# Fitting a helical minibinder to the β-sheet of a DUF503 protein

An exposed β-sheet poses a problem of both shape and solvation. Its nonpolar side chains form a shallow surface that a partner must cover closely enough to exclude water, without stranding the polar groups around it. The site considered here, on a DUF503 domain-containing protein from Lentisphaerota, consisted mostly of such strands, bordered by loops and helical residues.

Target sequence: MLIGVLTIELEIPHAHSLKEKRRVINRVRDRVRGKFNAAIAEVDALDTWNYAVLGVCVVSNERRHANESLSKIASFVETLHDFSVTHFSTEFMQG

Starting sequence of the 65-residue minibinder: MSEKKSERIKLFYKLLIKRILEKAKEKGGGYEDFSEEEMEEIVDEALEELLEIFRKIAEAKRKAS

Structure prediction before any mutation:
Amino acid sequence: MLIGVLTIELEIPHAHSLKEKRRVINRVRDRVRGKFNAAIAEVDALDTWNYAVLGVCVVSNERRHANESLSKIASFVETLHDFSVTHFSTEFMQG
Amino acid sequence: MSEKKSERIKLFYKLLIKRILEKAKEKGGGYEDFSEEEMEEIVDEALEELLEIFRKIAEAKRKAS
Repeated sequence: MLIGVLTIELEIPHAHSLKEKRRVINRVRDRVRGKFNAAIAEVDALDTWNYAVLGVCVVSNERRHANESLSKIASFVETLHDFSVTHFSTEFMQG
Repeated sequence: MSEKKSERIKLFYKLLIKRILEKAKEKGGGYEDFSEEEMEEIVDEALEELLEIFRKIAEAKRKAS
């Protein structure tokens, strides 16, 4: 069993406070969790309101399945409109 | 991604894996002893715990400066 991790970097040009940023991030988290069996949280840049780094984690028995899930999540996040995705990266970890 | 940002993200993932393994041990096994659904729940719990810790650290850092 392995853990696939997707790191997403976002720009949030309309956020003018950490509260506004958290609203945007919480909406993204809710939509991803509602559509996918995936854990998602902000993992860096916690004190910056116009930028965020999200970590997405999926559990799978196979790397191909994990990679496919992360690709679907990345594509879904790109369809959302309250921010701009500037970078995606993936990593796999085995326990 | 900048090198400094990459280091913080790697630390977060290292701590996440450690916490996942600890939670799996608490439930009586290693990660391979659990169904995919059970492991997803363990991962979600560990992630929420780390998010809360990192949020508190960021708040403490702002108060200290």

All structures were computed, so every effect on binding is a prediction rather than a measurement. Each step compared a variant of the binder with the reference, the best design up to that point.

## Step 1: Tyr13→Met/Met39→Phe

After Tyr13→Met/Met39→Phe, the predicted affinity was lower. Binder helix 1 lost an aromatic ring and its hydroxyl, while helix 2 exchanged a flexible side chain for a rigid one. Neither the start nor the variant could be placed reliably on the target, so no contact explained the loss.

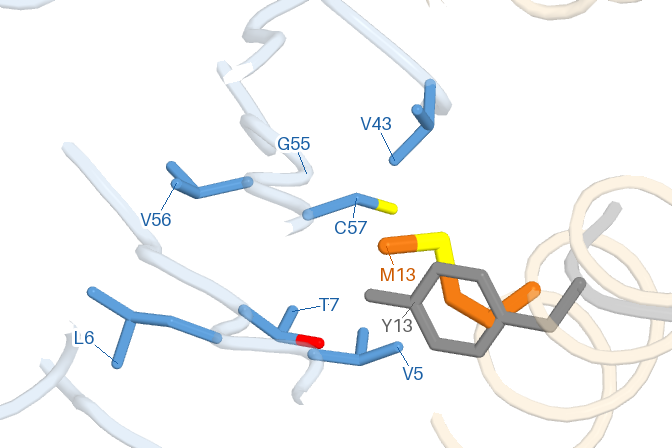
Tyr13→Met with target residues including Val5, Thr7 and Val43; the old side chain is gray, the new one orange and the target's residues blue. Each close-up shows one of several predicted models, with close polar atoms joined by dashes; the discussion ignores those that don't recur across predictions.

## Step 2: Tyr31→Ile

The Tyr31→Ile variant showed essentially unchanged binding in the model. A branched aliphatic group replaced the ring in the loop between the binder's helices, and the pose stayed uncertain.

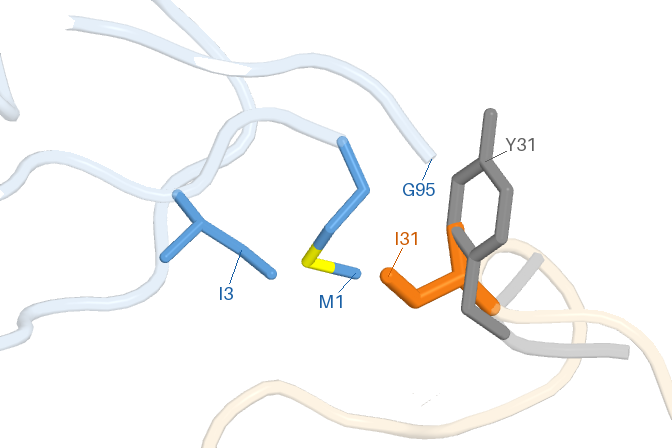
Tyr31→Ile with target Met1, Ile3 and Gly95.

## Step 3: Tyr31→Pro

Adding Tyr31→Pro was expected to make binding about the same. Proline restricts the backbone, but placing it in this loop produced no dependable pose.

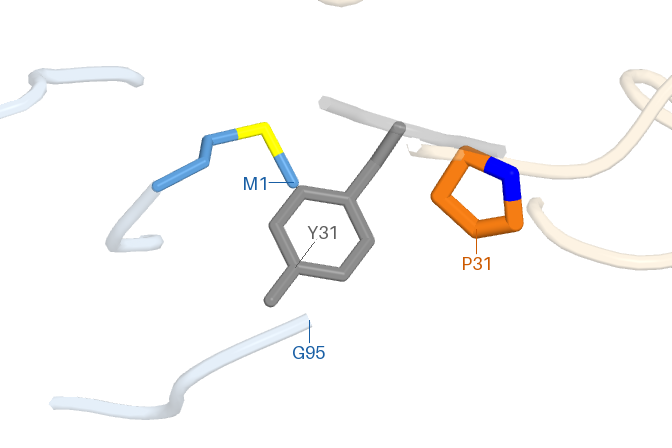
Tyr31→Pro with target Met1 and Gly95.

## Step 4: Tyr31→Ala

The computed effect of Tyr31→Ala, judged against the reference, was neutral. The placement was again unresolved, although tolerance of three different replacements suggested that this loop tyrosine contributed little.

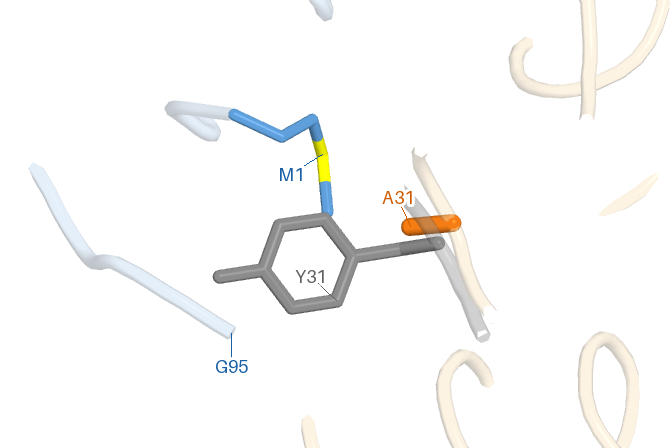
Tyr31→Ala with target Met1 and Gly95.

## Step 5: Tyr13→Glu/Met39→Phe

Tyr13→Glu/Met39→Phe was predicted to leave the binder less able to bind. Helix 1 now carried a carboxylate in place of the ring. With no trustworthy contacts, and with binder Phe39 present as in step 1, either replacement could have been responsible.

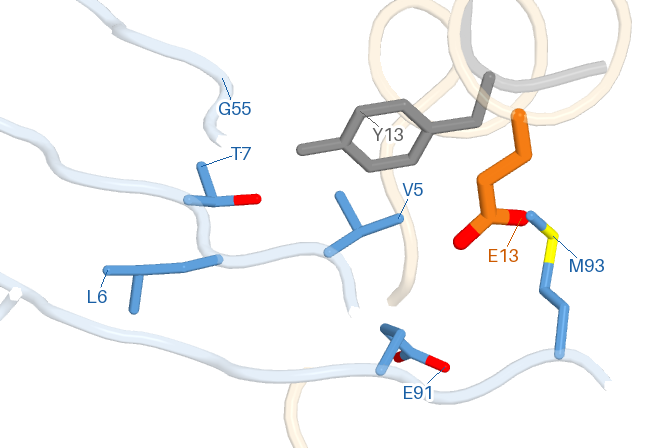
Tyr13→Glu with target residues including Val5, Thr7, Glu91 and Met93.

## Step 6: Phe54→Ser

The sequence containing Phe54→Ser bound with about the same modelled tightness. A small polar group replaced a large nonpolar one on helix 2, and the binder's position remained unsettled.

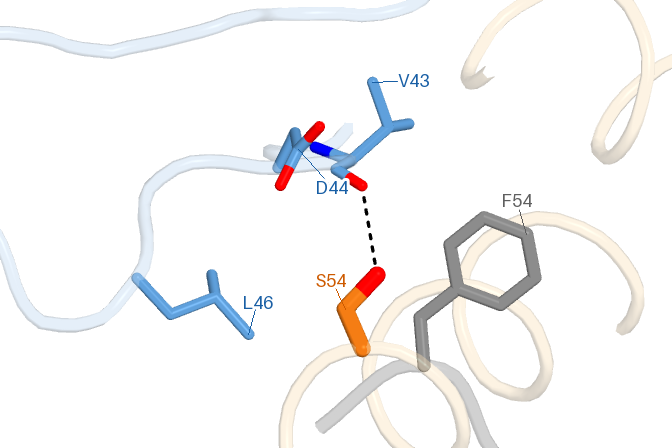
Phe54→Ser with target Val43, Asp44 and Leu46, the old binder superimposed on the new pose.

## Step 7: Phe12→Pro/Glu36→Phe

After Phe12→Pro/Glu36→Phe, the predicted affinity fell. Proline lacks the amide hydrogen that a helix uses and may have disturbed helix 1, but helix 2 also lost a charge. No reliable complex was available to separate the effects.

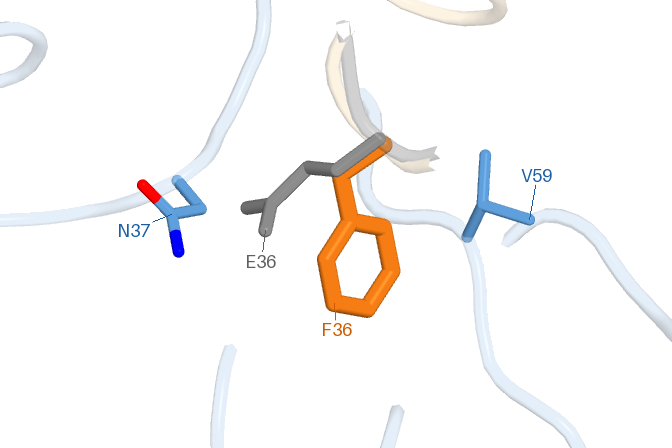
Glu36→Phe with target Asn37 and Val59, the old binder superimposed on the new pose.

## Step 8: Arg8→Ser/Phe34→Asn

The Arg8→Ser/Phe34→Asn variant showed reduced binding in the model. Helix 1 gave up a positive charge and the loop an aromatic ring. The pose was too uncertain to show which mattered.

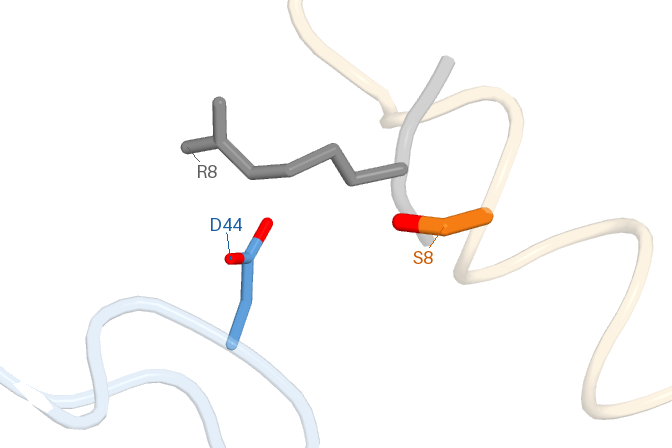
Arg8→Ser with target Asp44.

## Step 9: Tyr13→Gly/Ala58→Phe

Adding Tyr13→Gly/Ala58→Phe was expected to weaken binding. Glycine may have loosened helix 1, or the added bulk may have been unsuited to helix 2; no dependable contacts supported either reading.

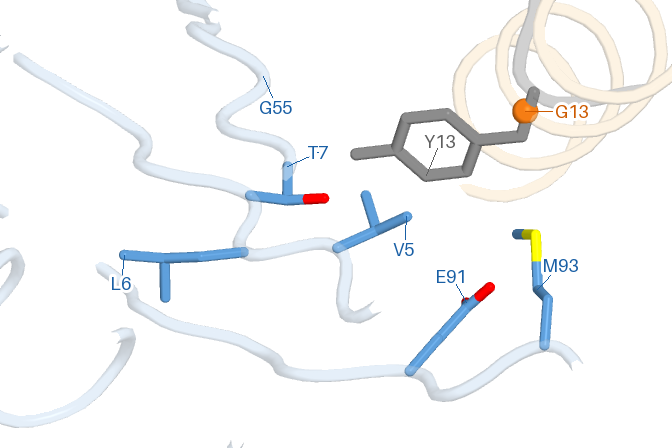
Tyr13→Gly with target residues including Val5, Thr7 and Met93.

## Step 10: Ile9→Arg/Leu16→Phe

The computed effect of Ile9→Arg/Leu16→Phe on binding was a reduction. One face of helix 1 acquired a charge and a larger hydrophobic group, still without a credible pose to explain the result. The starting design remained the reference.

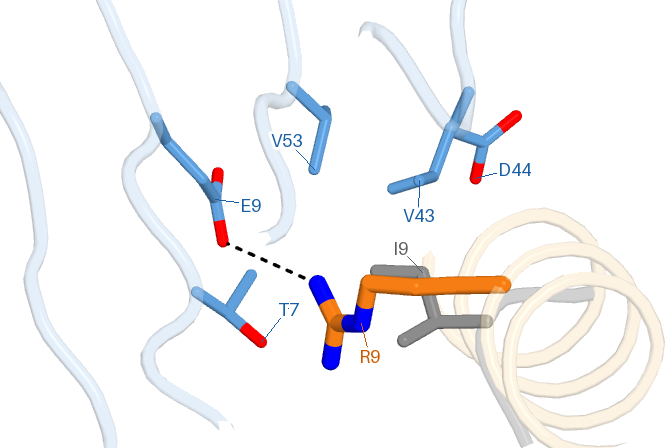
Ile9→Arg with target Thr7, Glu9, Val43, Asp44 and Val53.

## Step 11: Ile17→Trp

Ile17→Trp was predicted to leave the binder far better able to bind. The complex now had a well-defined pose, with the new indole on helix 1 lying against target Ile3, Met93, Gln94 and Gly95. The broad ring probably anchored the binder by spanning the neighbouring ends of the target chain, which the smaller isoleucine could not cover as well. This variant became the reference.

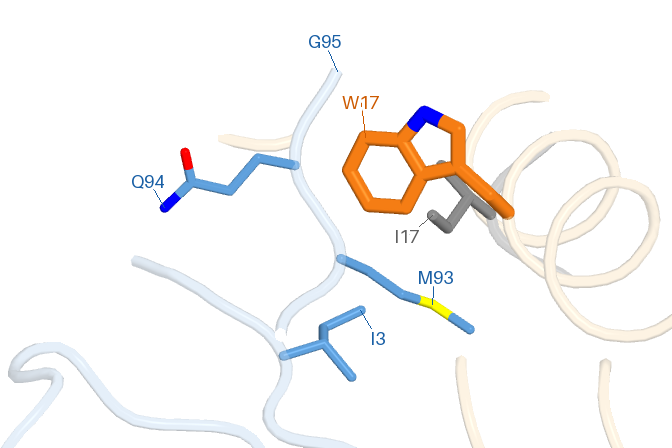
Ile17→Trp with target Ile3, Met93, Gln94 and Gly95.

## Step 12: Tyr13→Arg/Ile20→Gln

The sequence containing Tyr13→Arg/Ile20→Gln bound far more loosely in the model, and the defined pose was lost. In the reference, binder Tyr13 rested on target Val5 and Met93 and hydrogen-bonded to Thr7, whereas binder Ile20, further along helix 1, only grazed target Ile3 and Met93. A charge over that largely nonpolar patch was a plausible cause, although the glutamine could also have contributed.

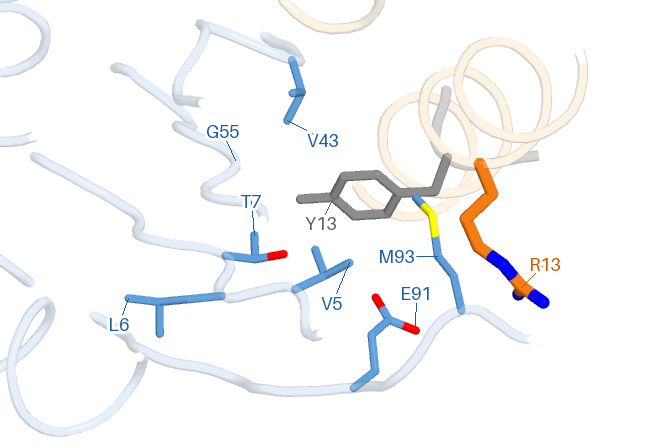
Tyr13→Arg with target residues including Val5, Thr7 and Met93, the variant superimposed on the earlier pose.

## Step 13: Glu48→Asp

After Glu48→Asp, the predicted affinity was about the same. The shorter acid on helix 2 preserved the salt bridge to target Arg29, which probably explained the tolerance. Binder Glu40 gained contact with target Ala38 and hydrogen bonds to the backbone of Ala39 and Val59, without evident benefit. The replacement was not kept.

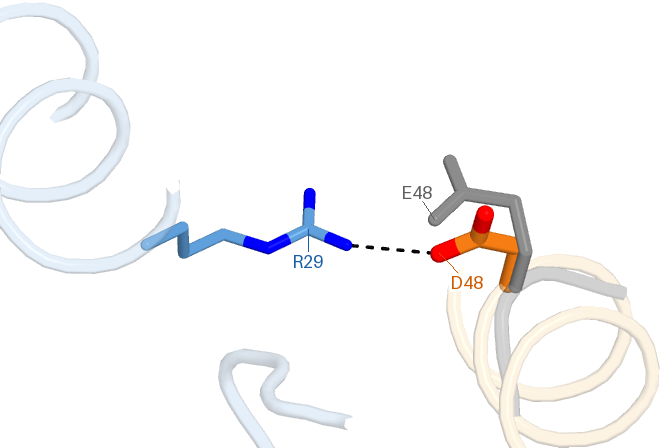
Glu48→Asp with target Arg29.

## Step 14: Glu40→Met/Leu47→Met

The Glu40→Met/Leu47→Met variant showed improved binding in the model. Binder position 40 lost its hydrogen bond to target Asn37 but still lay against Asn37 and Val59, and now covered Ala38 and Ala39 too. Binder position 47 stayed on target Ala39, Ile40 and Ala41 and extended to Gly55 and Cys57. Flexible nonpolar chains on helix 2 may have suited this surface of mostly small residues, though neither was tested alone here. Both entered the reference.

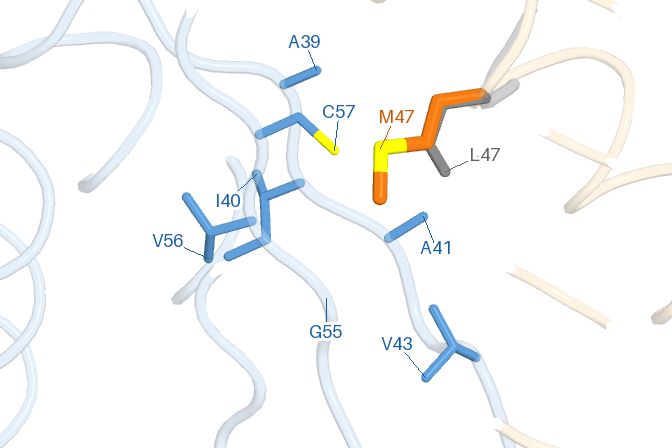
Leu47→Met with target residues including Ala39, Ile40, Ala41, Gly55 and Cys57.

## Step 15: Tyr31→Pro/Leu51→Gly

Adding Tyr31→Pro/Leu51→Gly was expected to make binding tighter. The loop tyrosine had touched target Met1 and Ile3 and hydrogen-bonded to the Met1 backbone; proline made no lasting contact. On helix 2, leucine had rested on target Ala41 and Glu42, which glycine scarcely reached. Binder Glu48 also lost its salt bridge to target Arg29.

In exchange, binder Glu36, Val43 and Met47 gained contact with target Met1, Val59 and Val56, respectively. Removing bulk may have let helix 2 settle more favorably on the sheet. Proline alone had been neutral in step 3, but in a binder without a defined pose, so the credit could not be divided. Both replacements were carried forward.

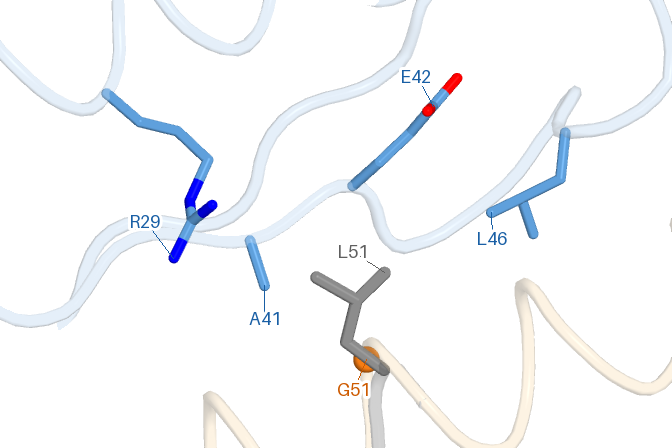
Leu51→Gly with target Arg29, Ala41, Glu42 and Leu46.

## Step 16: Lys5→Arg

The computed effect of Lys5→Arg on binding, judged against the reference, was a large reduction. Arginine kept the salt bridge to target Glu9 and reached His87, but lost the hydrogen bond to Tyr51. Along helix 1, binder Ile9 left target Val43, Asp44 and Val53, while binder Phe12 met target Val5 and Gly55, and binder Tyr13 met target Glu91. The larger guanidinium group apparently shifted the helix despite conserving the charge. Lysine was retained.

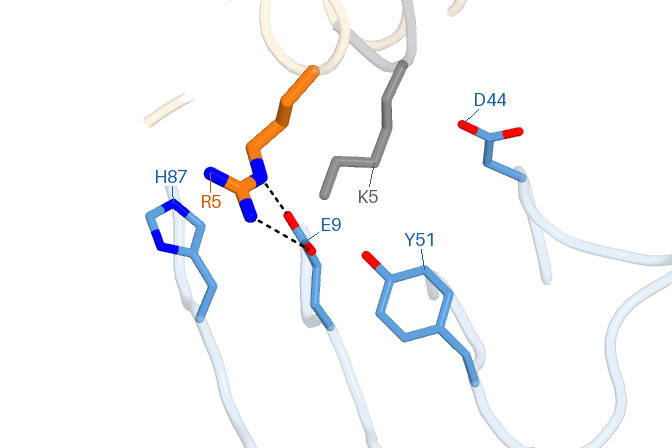
Lys5→Arg with target Glu9, Asp44, Tyr51 and His87.

## Step 17: Phe34→Ile/Ser35→Tyr

Phe34→Ile/Ser35→Tyr was predicted to leave the binder far less able to bind. Both loop positions only brushed target Met1 before and after, so their own contacts did not explain the loss. Farther away, binder Lys5 lost its bonds to target Glu9 and Tyr51. Target Val43 exchanged binder Ile9 for Arg8 and Leu50, and binder Phe12 reached target Cys57. The loop may therefore have influenced how the helices were seated. The reference stood.

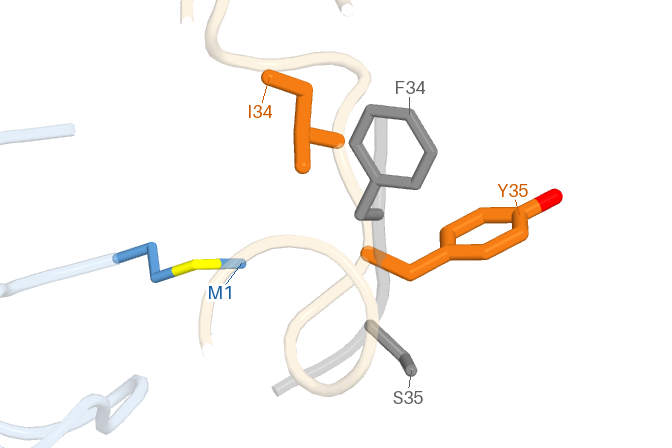
Phe34→Ile/Ser35→Tyr with target Met1.

## Step 18: Glu32→Trp/Met47→Trp

The sequence containing Glu32→Trp/Met47→Trp bound far more loosely in the model and could no longer be placed reliably. Binder Glu32, in the loop, had hardly contacted target Met1, whereas binder Met47 had fitted against target Ala39 to Ala41 and Gly55 to Cys57. An indole was probably too bulky for that space, although the loop replacement could not be excluded as a cause. Neither was kept.

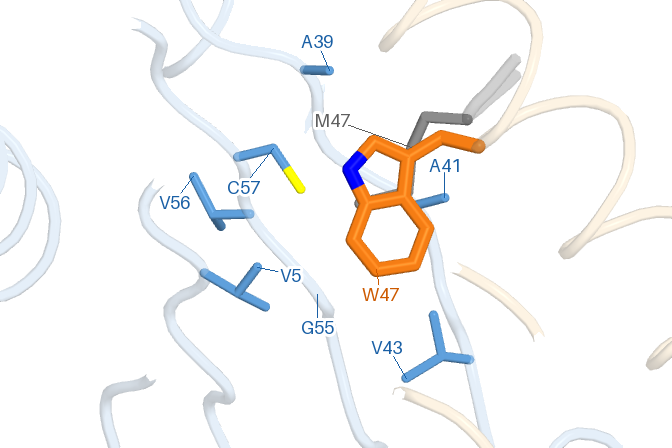
Met47→Trp with target residues including Ala39, Ala41, Gly55 and Cys57.

## Step 19: Met47→Leu

After Met47→Leu, the predicted affinity was about the same. Leucine held target Ala39, Ile40 and Ala41 but no longer reached Gly55, Val56 or Cys57. Binder Glu32 gained a hydrogen bond to the backbone of target Met1, and binder Ile9 left target Val43 and Val53. Methionine's extra reach thus seemed dispensable, hinting that binder Met40 had mattered more in step 14, although the background had since changed. The reference kept Met47.

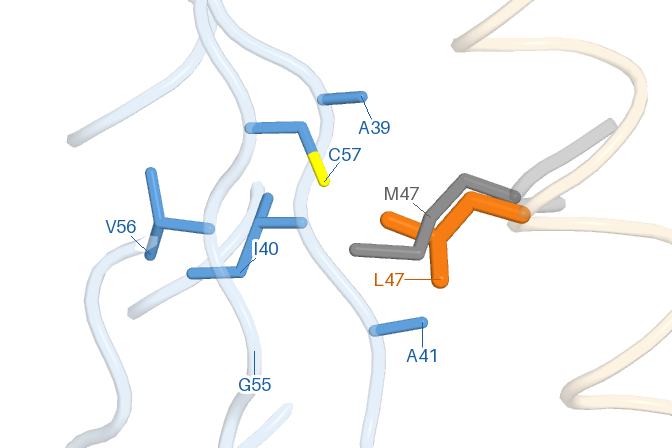
Met47→Leu with target Ala39, Ile40, Ala41, Gly55, Val56 and Cys57.

## The best design and what the target wants

The best design came from step 15. It carried Ile17→Trp/Tyr31→Pro/Glu40→Met/Leu47→Met/Leu51→Gly and was predicted to bind far better than the start, through a confidently modelled interface.

Final sequence: MSEKKSERIKLFYKLLWKRILEKAKEKGGGPEDFSEEEMMEIVDEAMEELGEIFRKIAEAKRKAS

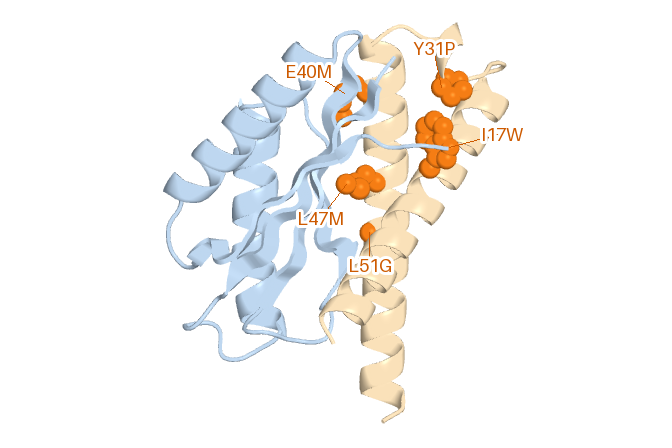
The final complex, with the target pale blue, the binder pale orange and the side chains that differ from the start as orange spheres.

The predictions favored a nonpolar face on the sheet, with polar contacts around it. On helix 1, the clearest preference was for tryptophan at position 17, against target Ile3 and Met93 to Gly95. Binder Tyr13 supplied a ring for target Val5 and Met93 and a hydrogen bond to Thr7; every variant lacking it fared worse, though each carried a second replacement. Position 5 favored lysine over arginine beside target Glu9 and Tyr51. Nearby, binder Ile9 and Phe12 covered target Val43, and binder Arg8 paired with target Asp44.

On helix 2, the predictions favored methionine at position 40, over target Asn37 to Ala39, Val58 and Val59, together with either methionine or leucine at position 47. Glycine at position 51 was favored in combination with proline at loop position 31. Binder Glu36 hydrogen-bonded to target Asn61 and binder Asp44 paired with target Arg33, although neither interaction was tested in isolation.

Besides arginine at binder position 5, the predictions argued for avoiding tryptophan at 47, charge or glycine at 13, proline within helix 1 and remodelling of loop positions 34 and 35, with the caution that these changes were seen only in paired replacements.